# Shaping an antibody Fv against a helix-turn-helix regulator

The target is a helix-turn-helix transcriptional regulator from Actinomycetes: MANADAAQEPLMTLPQVCEVFQITPAAVHKARNRGGHPLFSKGFCPLGTRAGLRWRAEDVRDFIETQYTSAVSA

The starting Fv, numbered sequentially along its heavy (H:) and light (L:) chains, is: VH: EVKLDETGGGLVQPGRPMKLSCVASGFPFSVFEMNWVRQSPEKGLEWVAQIQDKNYGYETYYSDSVKGRFTISRDDSKSSVYLQMNNLRAEDMGIYYCTSGHKIILYWGQGTLVTVSA VL: DVVMTQTPLSLPVSLGDQASISCRSSQSLLDSKGDTLLHWYLQKPGQSPKLLIYKVSNRFSGVPDRFSGSGSGTDFTLKISRVEAEDLGVYFCSQKSPGSATFGGGTKLEIK

Modelled complex:
Amino acid sequence: MANADAAQEPLMTLPQVCEVFQITPAAVHKARNRGGHPLFSKGFCPLGTRAGLRWRAEDVRDFIETQYTSAVSA
Amino acid sequence: EVKLDETGGGLVQPGRPMKLSCVASGFPFSVFEMNWVRQSPEKGLEWVAQIQDKNYGYETYYSDSVKGRFTISRDDSKSSVYLQMNNLRAEDMGIYYCTSGHKIILYWGQGTLVTVSA
Amino acid sequence: DVVMTQTPLSLPVSLGDQASISCRSSQSLLDSKGDTLLHWYLQKPGQSPKLLIYKVSNRFSGVPDRFSGSGSGTDFTLKISRVEAEDLGVYFCSQKSPGSATFGGGTKLEIK
Repeated sequence: MANADAAQEPLMTLPQVCEVFQITPAAVHKARNRGGHPLFSKGFCPLGTRAGLRWRAEDVRDFIETQYTSAVSA
Repeated sequence: EVKLDETGGGLVQPGRPMKLSCVASGFPFSVFEMNWVRQSPEKGLEWVAQIQDKNYGYETYYSDSVKGRFTISRDDSKSSVYLQMNNLRAEDMGIYYCTSGHKIILYWGQGTLVTVSA
Repeated sequence: DVVMTQTPLSLPVSLGDQASISCRSSQSLLDSKGDTLLHWYLQKPGQSPKLLIYKVSNRFSGVPDRFSGSGSGTDFTLKISRVEAEDLGVYFCSQKSPGSATFGGGTKLEIK
């Protein structure tokens, strides 16, 4: 209950994001380099280094839901 | 294909326990919150309990009508969610659905019937 | 607690008619990203509910374009332009948030 006032939202690391989508870090970086990806471009570095690349868990969840609301059979 | 398969319902006497199970497939279970929703003629659709995914610390939430009596849990290695129901009452009777989604309930299982009868 | 109020409770129609179902929420359903988390479900006889429309106006995969959703603020509408036999059943509106979900009382669409 007291911990529910946290100023910080849960964050996911690059390995965690890669595990969810079963893709490589290189594919994520390639997508980020191109820009405009609905999830991967939302990654940020709260500590100012690429080793600190993070995604908000909410953004990952939103992206996944979008995939399953507009999914085709593939 | 997304599938949610509830089991464990049946006939139970008032005051007794029952445990429901739901096995999920076809989506990344470990990053989805899971819910139980029940349906009765008297109250219609009624949300019962929620368990968050690992990134939210597996936090649990309960409707006031079941708080203290029901416990939701999950096992990500088995893609399963459970509902332990203790001290069952007549008002708990209904069809219990396992559901997936966090801002949208995307999928519903077929439901498992819980009958509470003396 | 968010209360969802649906009208009418019963909607008798002839096949081919237009049908309209209203849903009102007791408070705003807007999330922090600007989406309004109002959804519609159809429960056909003997089946579980199925997602029909999400976030006010978006049709879920496989839902025919004769279904449309609209609304703003706390007032929302589901329309069926030409009712077919497969559309019969009970329609529910709902809101979903962390630690909560609530549903309207349902609207039974039936042949008169």

Every structure and binding outcome here is a computer prediction, not a measurement.

## Around target Ile64, Glu65 and Thr69

H:Phe32 rests on target Ile64, while H:His102 contacts target Arg61, Asp62 and Glu65. What is the predicted effect on binding of H:phenylalanine 32 to valine with H:histidine 102 to asparagine?

Neutral, so the start remains the running best. Valine loses Ile64, and asparagine trades a hydrogen bond to Asp62 for one to Arg61. Gains and losses may cancel.

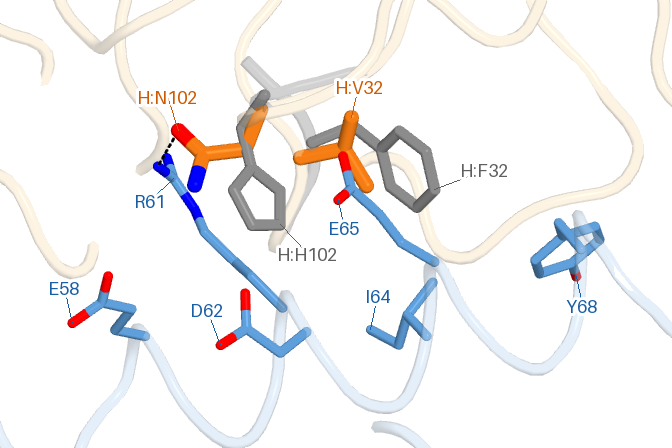
H:His102 to Asn and H:Phe32 to Val near target Arg61, Asp62 and Ile64, with old side chains gray, new ones orange and target residues blue. In every panel, a dashed line is a polar contact in that particular model; the text goes by what most predictions agree on, which may be fewer bonds.

How do H:phenylalanine 27 to asparagine, against target Tyr68, and L:tyrosine 54 to phenylalanine and L:phenylalanine 60 to glycine, both against target Thr69, look for binding?

Unremarkable: predicted binding is about unchanged, and they are not kept. Asparagine only grazes Tyr68, L:Phe54 retains packing without the hydroxyl's hydrogen bond, and glycine loses contact. Small gains elsewhere may compensate.

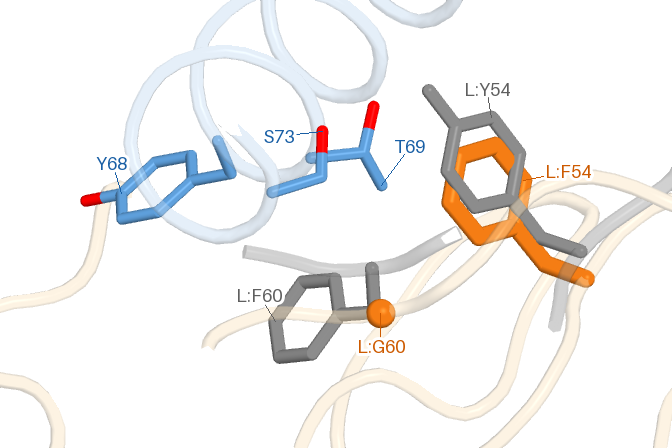
L:Tyr54 to Phe and L:Phe60 to Gly near target Tyr68 and Thr69.

H:Ile104 holds target Glu65 through packing and a backbone hydrogen bond. Would H:isoleucine 104 to tyrosine, with L:lysine 96 to leucine and L:serine 97 to threonine at noncontacting positions, make the complex more or less stable?

Less stable, as modelled. Tyrosine reaches target Thr69 but loses the backbone bond, and H:Val31 leaves target Val20 and Ile64. The ring may fit poorly here.

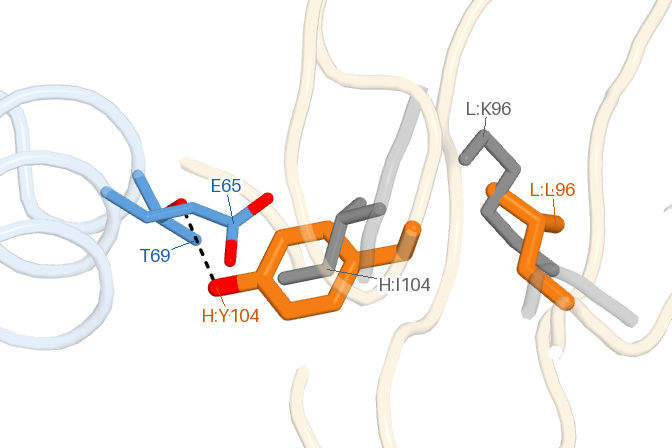
H:Ile104 to Tyr and L:Lys96 to Leu, with target Glu65 and Thr69.

## The acidic patch and the surroundings of target Arg61

H:Gly101 grazes target Glu65, and L:Lys33 forms salt bridges with target Asp59 and Asp62 near target Lys42. Is binding preserved, improved or reduced following H:glycine 101 to asparagine and L:lysine 33 to arginine?

Improved, by prediction, making this the running best. Arginine keeps both bridges, adds packing against target Glu58 and no longer sits near Lys42, perhaps easing repulsion. Asparagine makes no lasting contact but could influence loop shape.

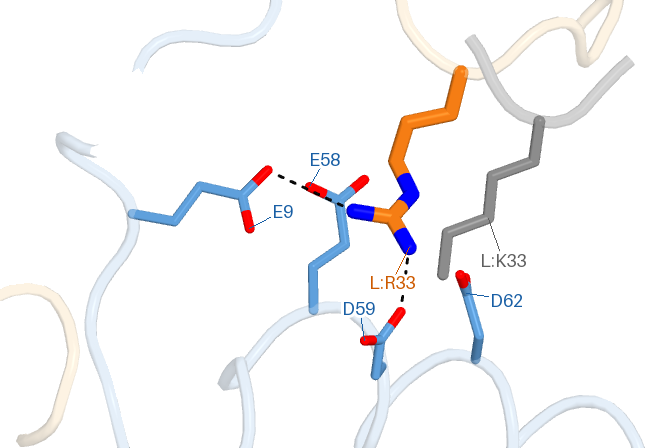
L:Lys33 to Arg near target Glu58, Asp59 and Asp62.

What is the effect of H:proline 28 to alanine, H:asparagine 55 to arginine and L:tyrosine 54 to asparagine, at positions touching target Ile64, Met12 and Thr69 respectively?

Strongly negative for predicted binding. No reliable bound arrangement emerges, so contacts cannot explain it; disturbing three packing sites together may be too much.

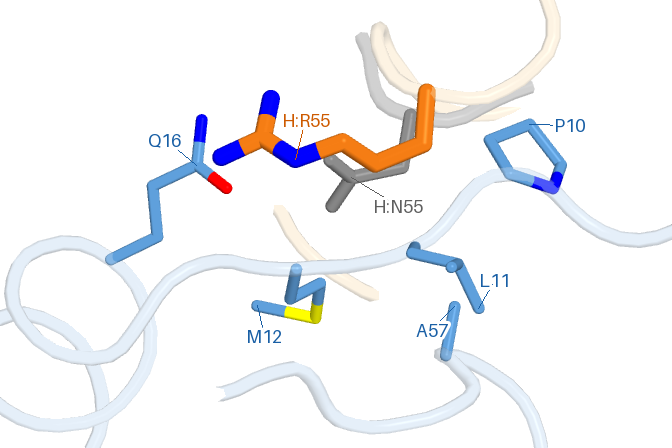
H:Asn55 to Arg near target Met12 and Gln16.

H:Phe32 meets target Ile64, H:Asp53 pairs with target Arg61, and H:Tyr56 covers target Pro10, Ala57 and Arg61. How do H:phenylalanine 32 to tryptophan, H:aspartate 53 to glutamate and H:tyrosine 56 to methionine look?

Poor; computed binding deteriorates. The salt bridge survives and tryptophan adds target Tyr68, but methionine exchanges Ala57 for target Glu9. H:Gly26 and H:Val31 lose backbone hydrogen bonds, suggesting their loop is displaced.

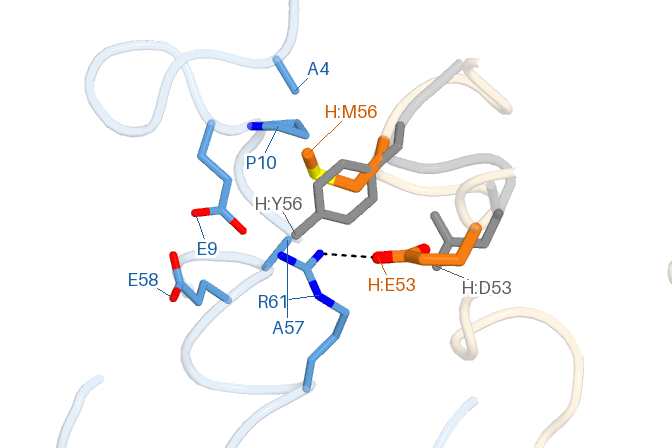
H:Tyr56 to Met and H:Asp53 to Glu near target Pro10, Ala57 and Arg61.

Would the complex be more or less stable with H:phenylalanine 32 to aspartate, H:isoleucine 104 to threonine and L:arginine 33 to tyrosine, replacing the respective partners of target Ile64, Glu65 and the Asp59–Asp62 pair?

Far less stable, by prediction, with no dependable placement. Putting polar groups at two packing sites while removing a complementary charge is a plausible cause.

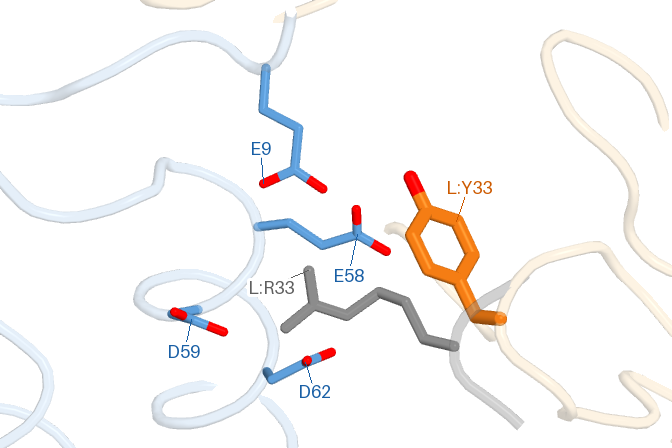
L:Arg33 to Tyr, overlaid on the earlier pose, near target Glu58, Asp59 and Asp62.

Is binding preserved, improved or reduced following H:isoleucine 104 to arginine, against target Glu65, and L:phenylalanine 60 to tryptophan, against target Thr69?

Greatly reduced, as modelled. Tryptophan still meets Thr69 and arginine forms a salt bridge with Glu65, but heavy-chain positions 103 and 104 lose their backbone bonds to that glutamate. Charge pairing seems a poor substitute for the original fit.

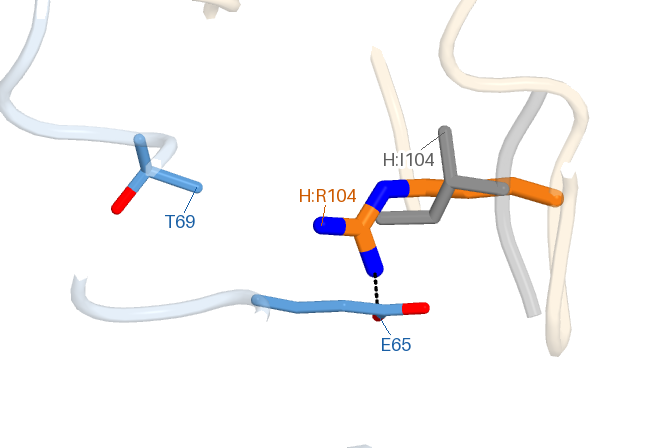
H:Ile104 to Arg near target Glu65 and Thr69, with the old binder overlaid on the new pose.

H:Glu33 only brushes target Arg61, while L:Arg33 engages target Glu58, Asp59 and Asp62. What is the predicted effect on binding of H:glutamate 33 to proline with L:arginine 33 to lysine?

Positive, and both enter the running best. Proline lies against Arg61 and may stiffen its own loop. Lysine keeps both aspartate salt bridges but loses Glu58, so proline is the likelier contributor, though it is not tested alone.

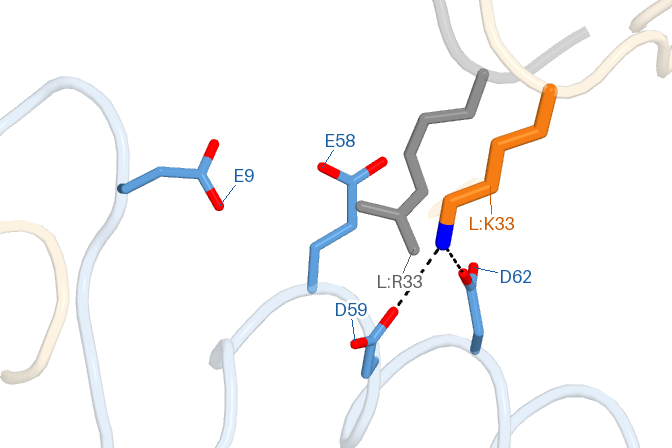
L:Arg33 to Lys near target Glu58, Asp59 and Asp62.

## The heavy-chain loops along target Arg61 to Thr69

How does H:asparagine 101 to glycine, at a position without stable contact, look alongside H:isoleucine 104 to arginine, against target Glu65?

Very poor; predicted binding deteriorates sharply. Glycine merely skims Glu65, and arginine abandons it for a hydrogen bond to target Thr69. Losing that hold probably contributes.

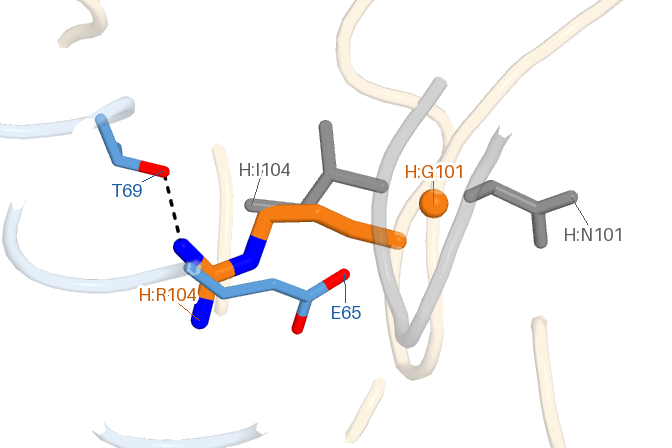
H:Ile104 to Arg and H:Asn101 to Gly near target Glu65 and Thr69.

If H:proline 33 to glutamate and H:isoleucine 104 to leucine replace residues packed against target Arg61 and Glu65 respectively, is the complex more or less stable?

Less stable, in the prediction. Leucine retains both kinds of contact with Glu65, whereas glutamate hardly reaches Arg61. That fits a useful role for proline, although leucine's different branching could also matter.

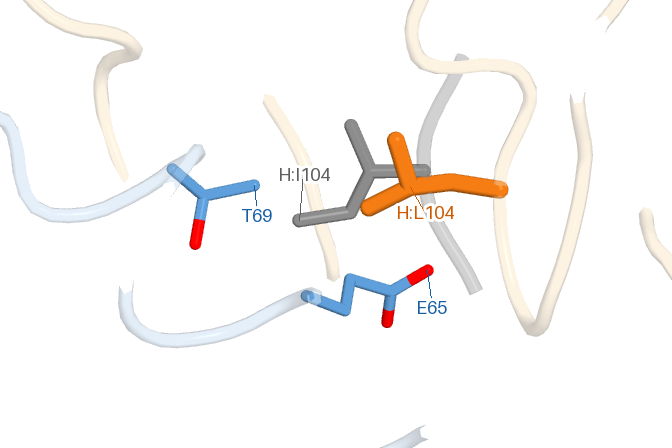
H:Ile104 to Leu near target Glu65 and Thr69.

H:Val31 has a backbone bond to target Arg61, H:Pro33 leans on the same residue, and H:Ile104 holds target Glu65. Is binding preserved, improved or reduced following H:valine 31 to isoleucine, H:proline 33 to lysine and H:isoleucine 104 to arginine?

Greatly reduced, by prediction, with no trustworthy complex to inspect. Lysine may repel Arg61, and arginine may again disturb the fit at Glu65.

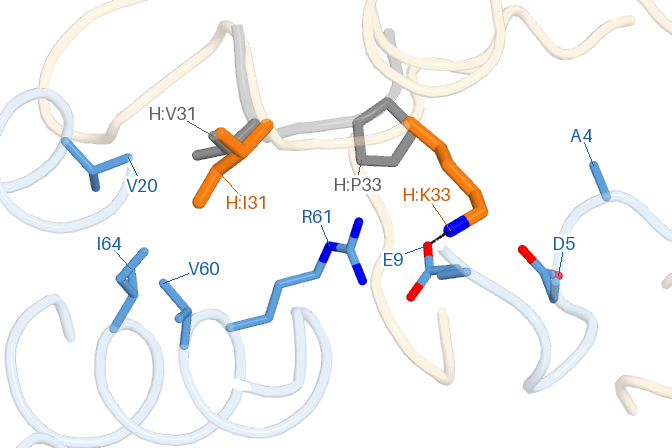
H:Val31 to Ile and H:Pro33 to Lys near target Val20, Arg61 and Ile64.

H:Tyr107 scarcely reaches target Tyr68. What is the effect of H:tyrosine 107 to tryptophan, together with H:methionine 34 to valine and L:lysine 96 to leucine at noncontacting positions?

Positive for predicted binding; all three join the running best. The larger ring settles against Tyr68, while H:Phe27 and H:Leu106 lose contact with it. Aromatic packing may explain the gain, though the other two mutations, still without contacts, could act indirectly.

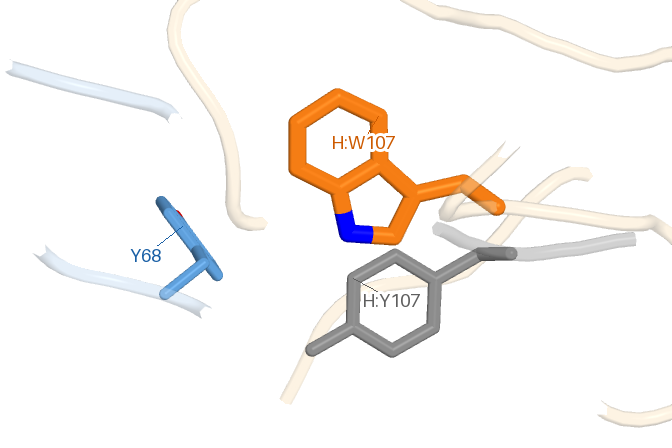
H:Tyr107 to Trp beside target Tyr68.

H:Pro33 and H:Asp53 engage target Arg61, and L:Lys33 now pairs with target Glu58. How do H:proline 33 to asparagine, H:aspartate 53 to lysine and L:lysine 33 to arginine look?

Very poor; computed binding falls steeply and the placement is uncertain. Reversing the charge of Arg61's salt-bridge partner is the main suspect, since L:Arg33 is tolerated in an earlier running best.

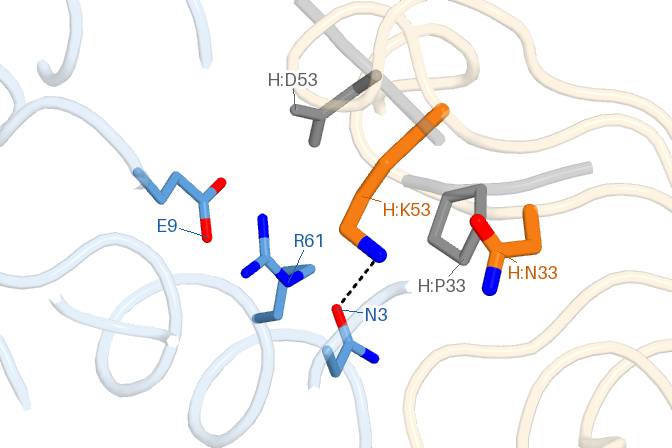
H:Asp53 to Lys and H:Pro33 to Asn near target Glu9 and Arg61.

Would the complex be more or less stable with H:tyrosine 56 to isoleucine, against target Pro10, Ala57 and Arg61, and H:isoleucine 104 to arginine, against target Glu65?

Far less stable, as modelled, and no convincing arrangement appears. Isoleucine may not cover the ring's broad footprint, but H:Arg104 accompanies a large decline wherever it appears.

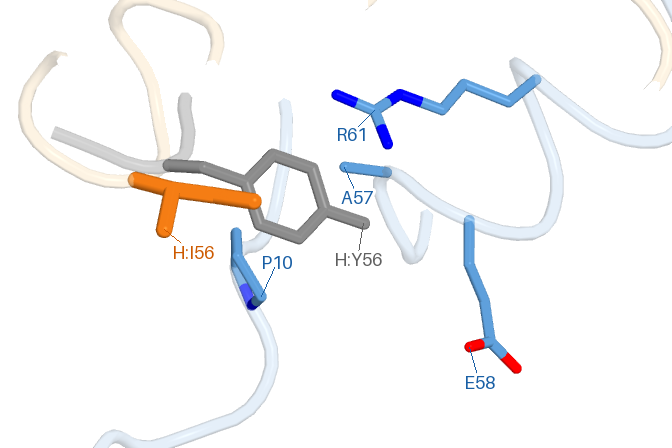
H:Tyr56 to Ile, overlaid on the earlier pose, near target Pro10, Ala57 and Arg61.

Is binding preserved, improved or reduced when H:isoleucine 104 to tyrosine and H:tryptophan 107 to tyrosine change the respective partners of target Glu65 and Tyr68?

Greatly reduced, by prediction. H:Tyr104 keeps the Glu65 contacts and adds a hydrogen bond to target Thr69, but H:Tyr107 only grazes Tyr68. Lost aromatic packing and extra bulk beside Glu65 may both count.

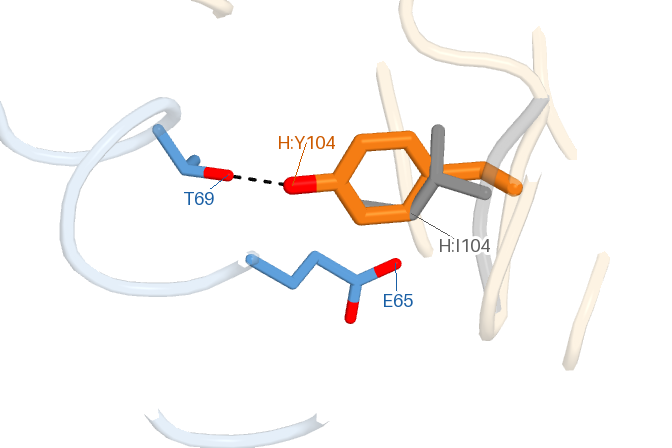
H:Ile104 to Tyr near target Glu65 and Thr69.

What is the effect of H:valine 31 to serine and H:proline 33 to tryptophan, at positions that hold target Arg61 by a backbone bond and by packing?

Strongly negative for predicted binding. Both contacts persist, but the binder shifts and loses others with target Tyr68 and Ile64. The bulky tryptophan may lever it out of place.

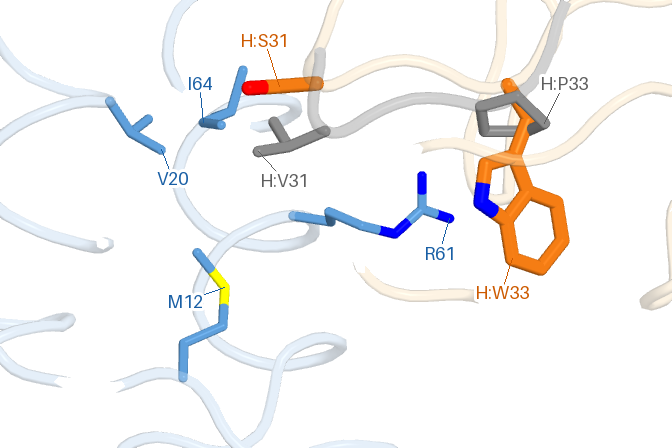
H:Val31 to Ser and H:Pro33 to Trp near target Arg61 and Ile64.

## The whole interface

The best design carries H:glutamate 33 to proline, H:methionine 34 to valine, H:glycine 101 to asparagine, H:tyrosine 107 to tryptophan and L:lysine 96 to leucine. It is predicted to bind far better than the start, with a confidently modelled interface.

Its sequence is: VH: EVKLDETGGGLVQPGRPMKLSCVASGFPFSVFPVNWVRQSPEKGLEWVAQIQDKNYGYETYYSDSVKGRFTISRDDSKSSVYLQMNNLRAEDMGIYYCTSNHKIILWWGQGTLVTVSA VL: DVVMTQTPLSLPVSLGDQASISCRSSQSLLDSKGDTLLHWYLQKPGQSPKLLIYKVSNRFSGVPDRFSGSGSGTDFTLKISRVEAEDLGVYFCSQLSPGSATFGGGTKLEIK

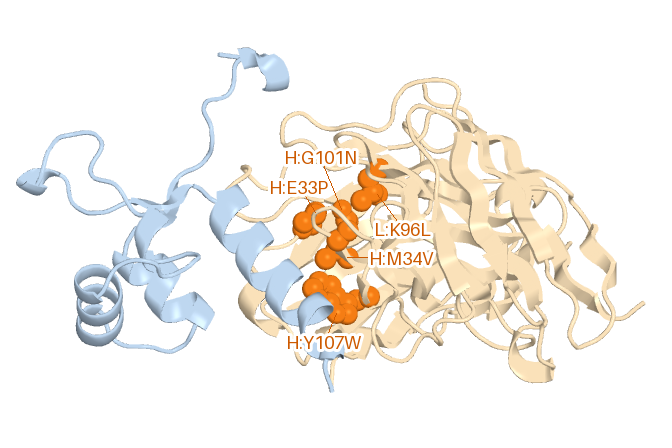
The final complex, with the target pale blue, the binder pale orange and side chains that differ from the start as orange spheres.

What does this target want from a binder?

The predictions favor surrounding target Arg61 with an acid at H:Asp53, a hydrogen-bond partner at H:Gln52, compact H:Pro33 and aromatic H:Tyr56. At target Glu65 they favor backbone bonds from H:Lys103 and H:Ile104, plus the latter's aliphatic packing. A large ring at H:Trp107 appears to suit target Tyr68, and a positive side chain such as L:Lys33 suits the acidic patch. H:Phe27 and L:Phe60 seem more negotiable.

Because the mutations come in groups, these assignments remain inferences. The predictions argue against arginine or tyrosine replacing H:Ile104, positive charge replacing H:Pro33 or H:Asp53, and bulk replacing H:Pro33. They generally favor preserving the existing fit over reaching for an extra polar contact.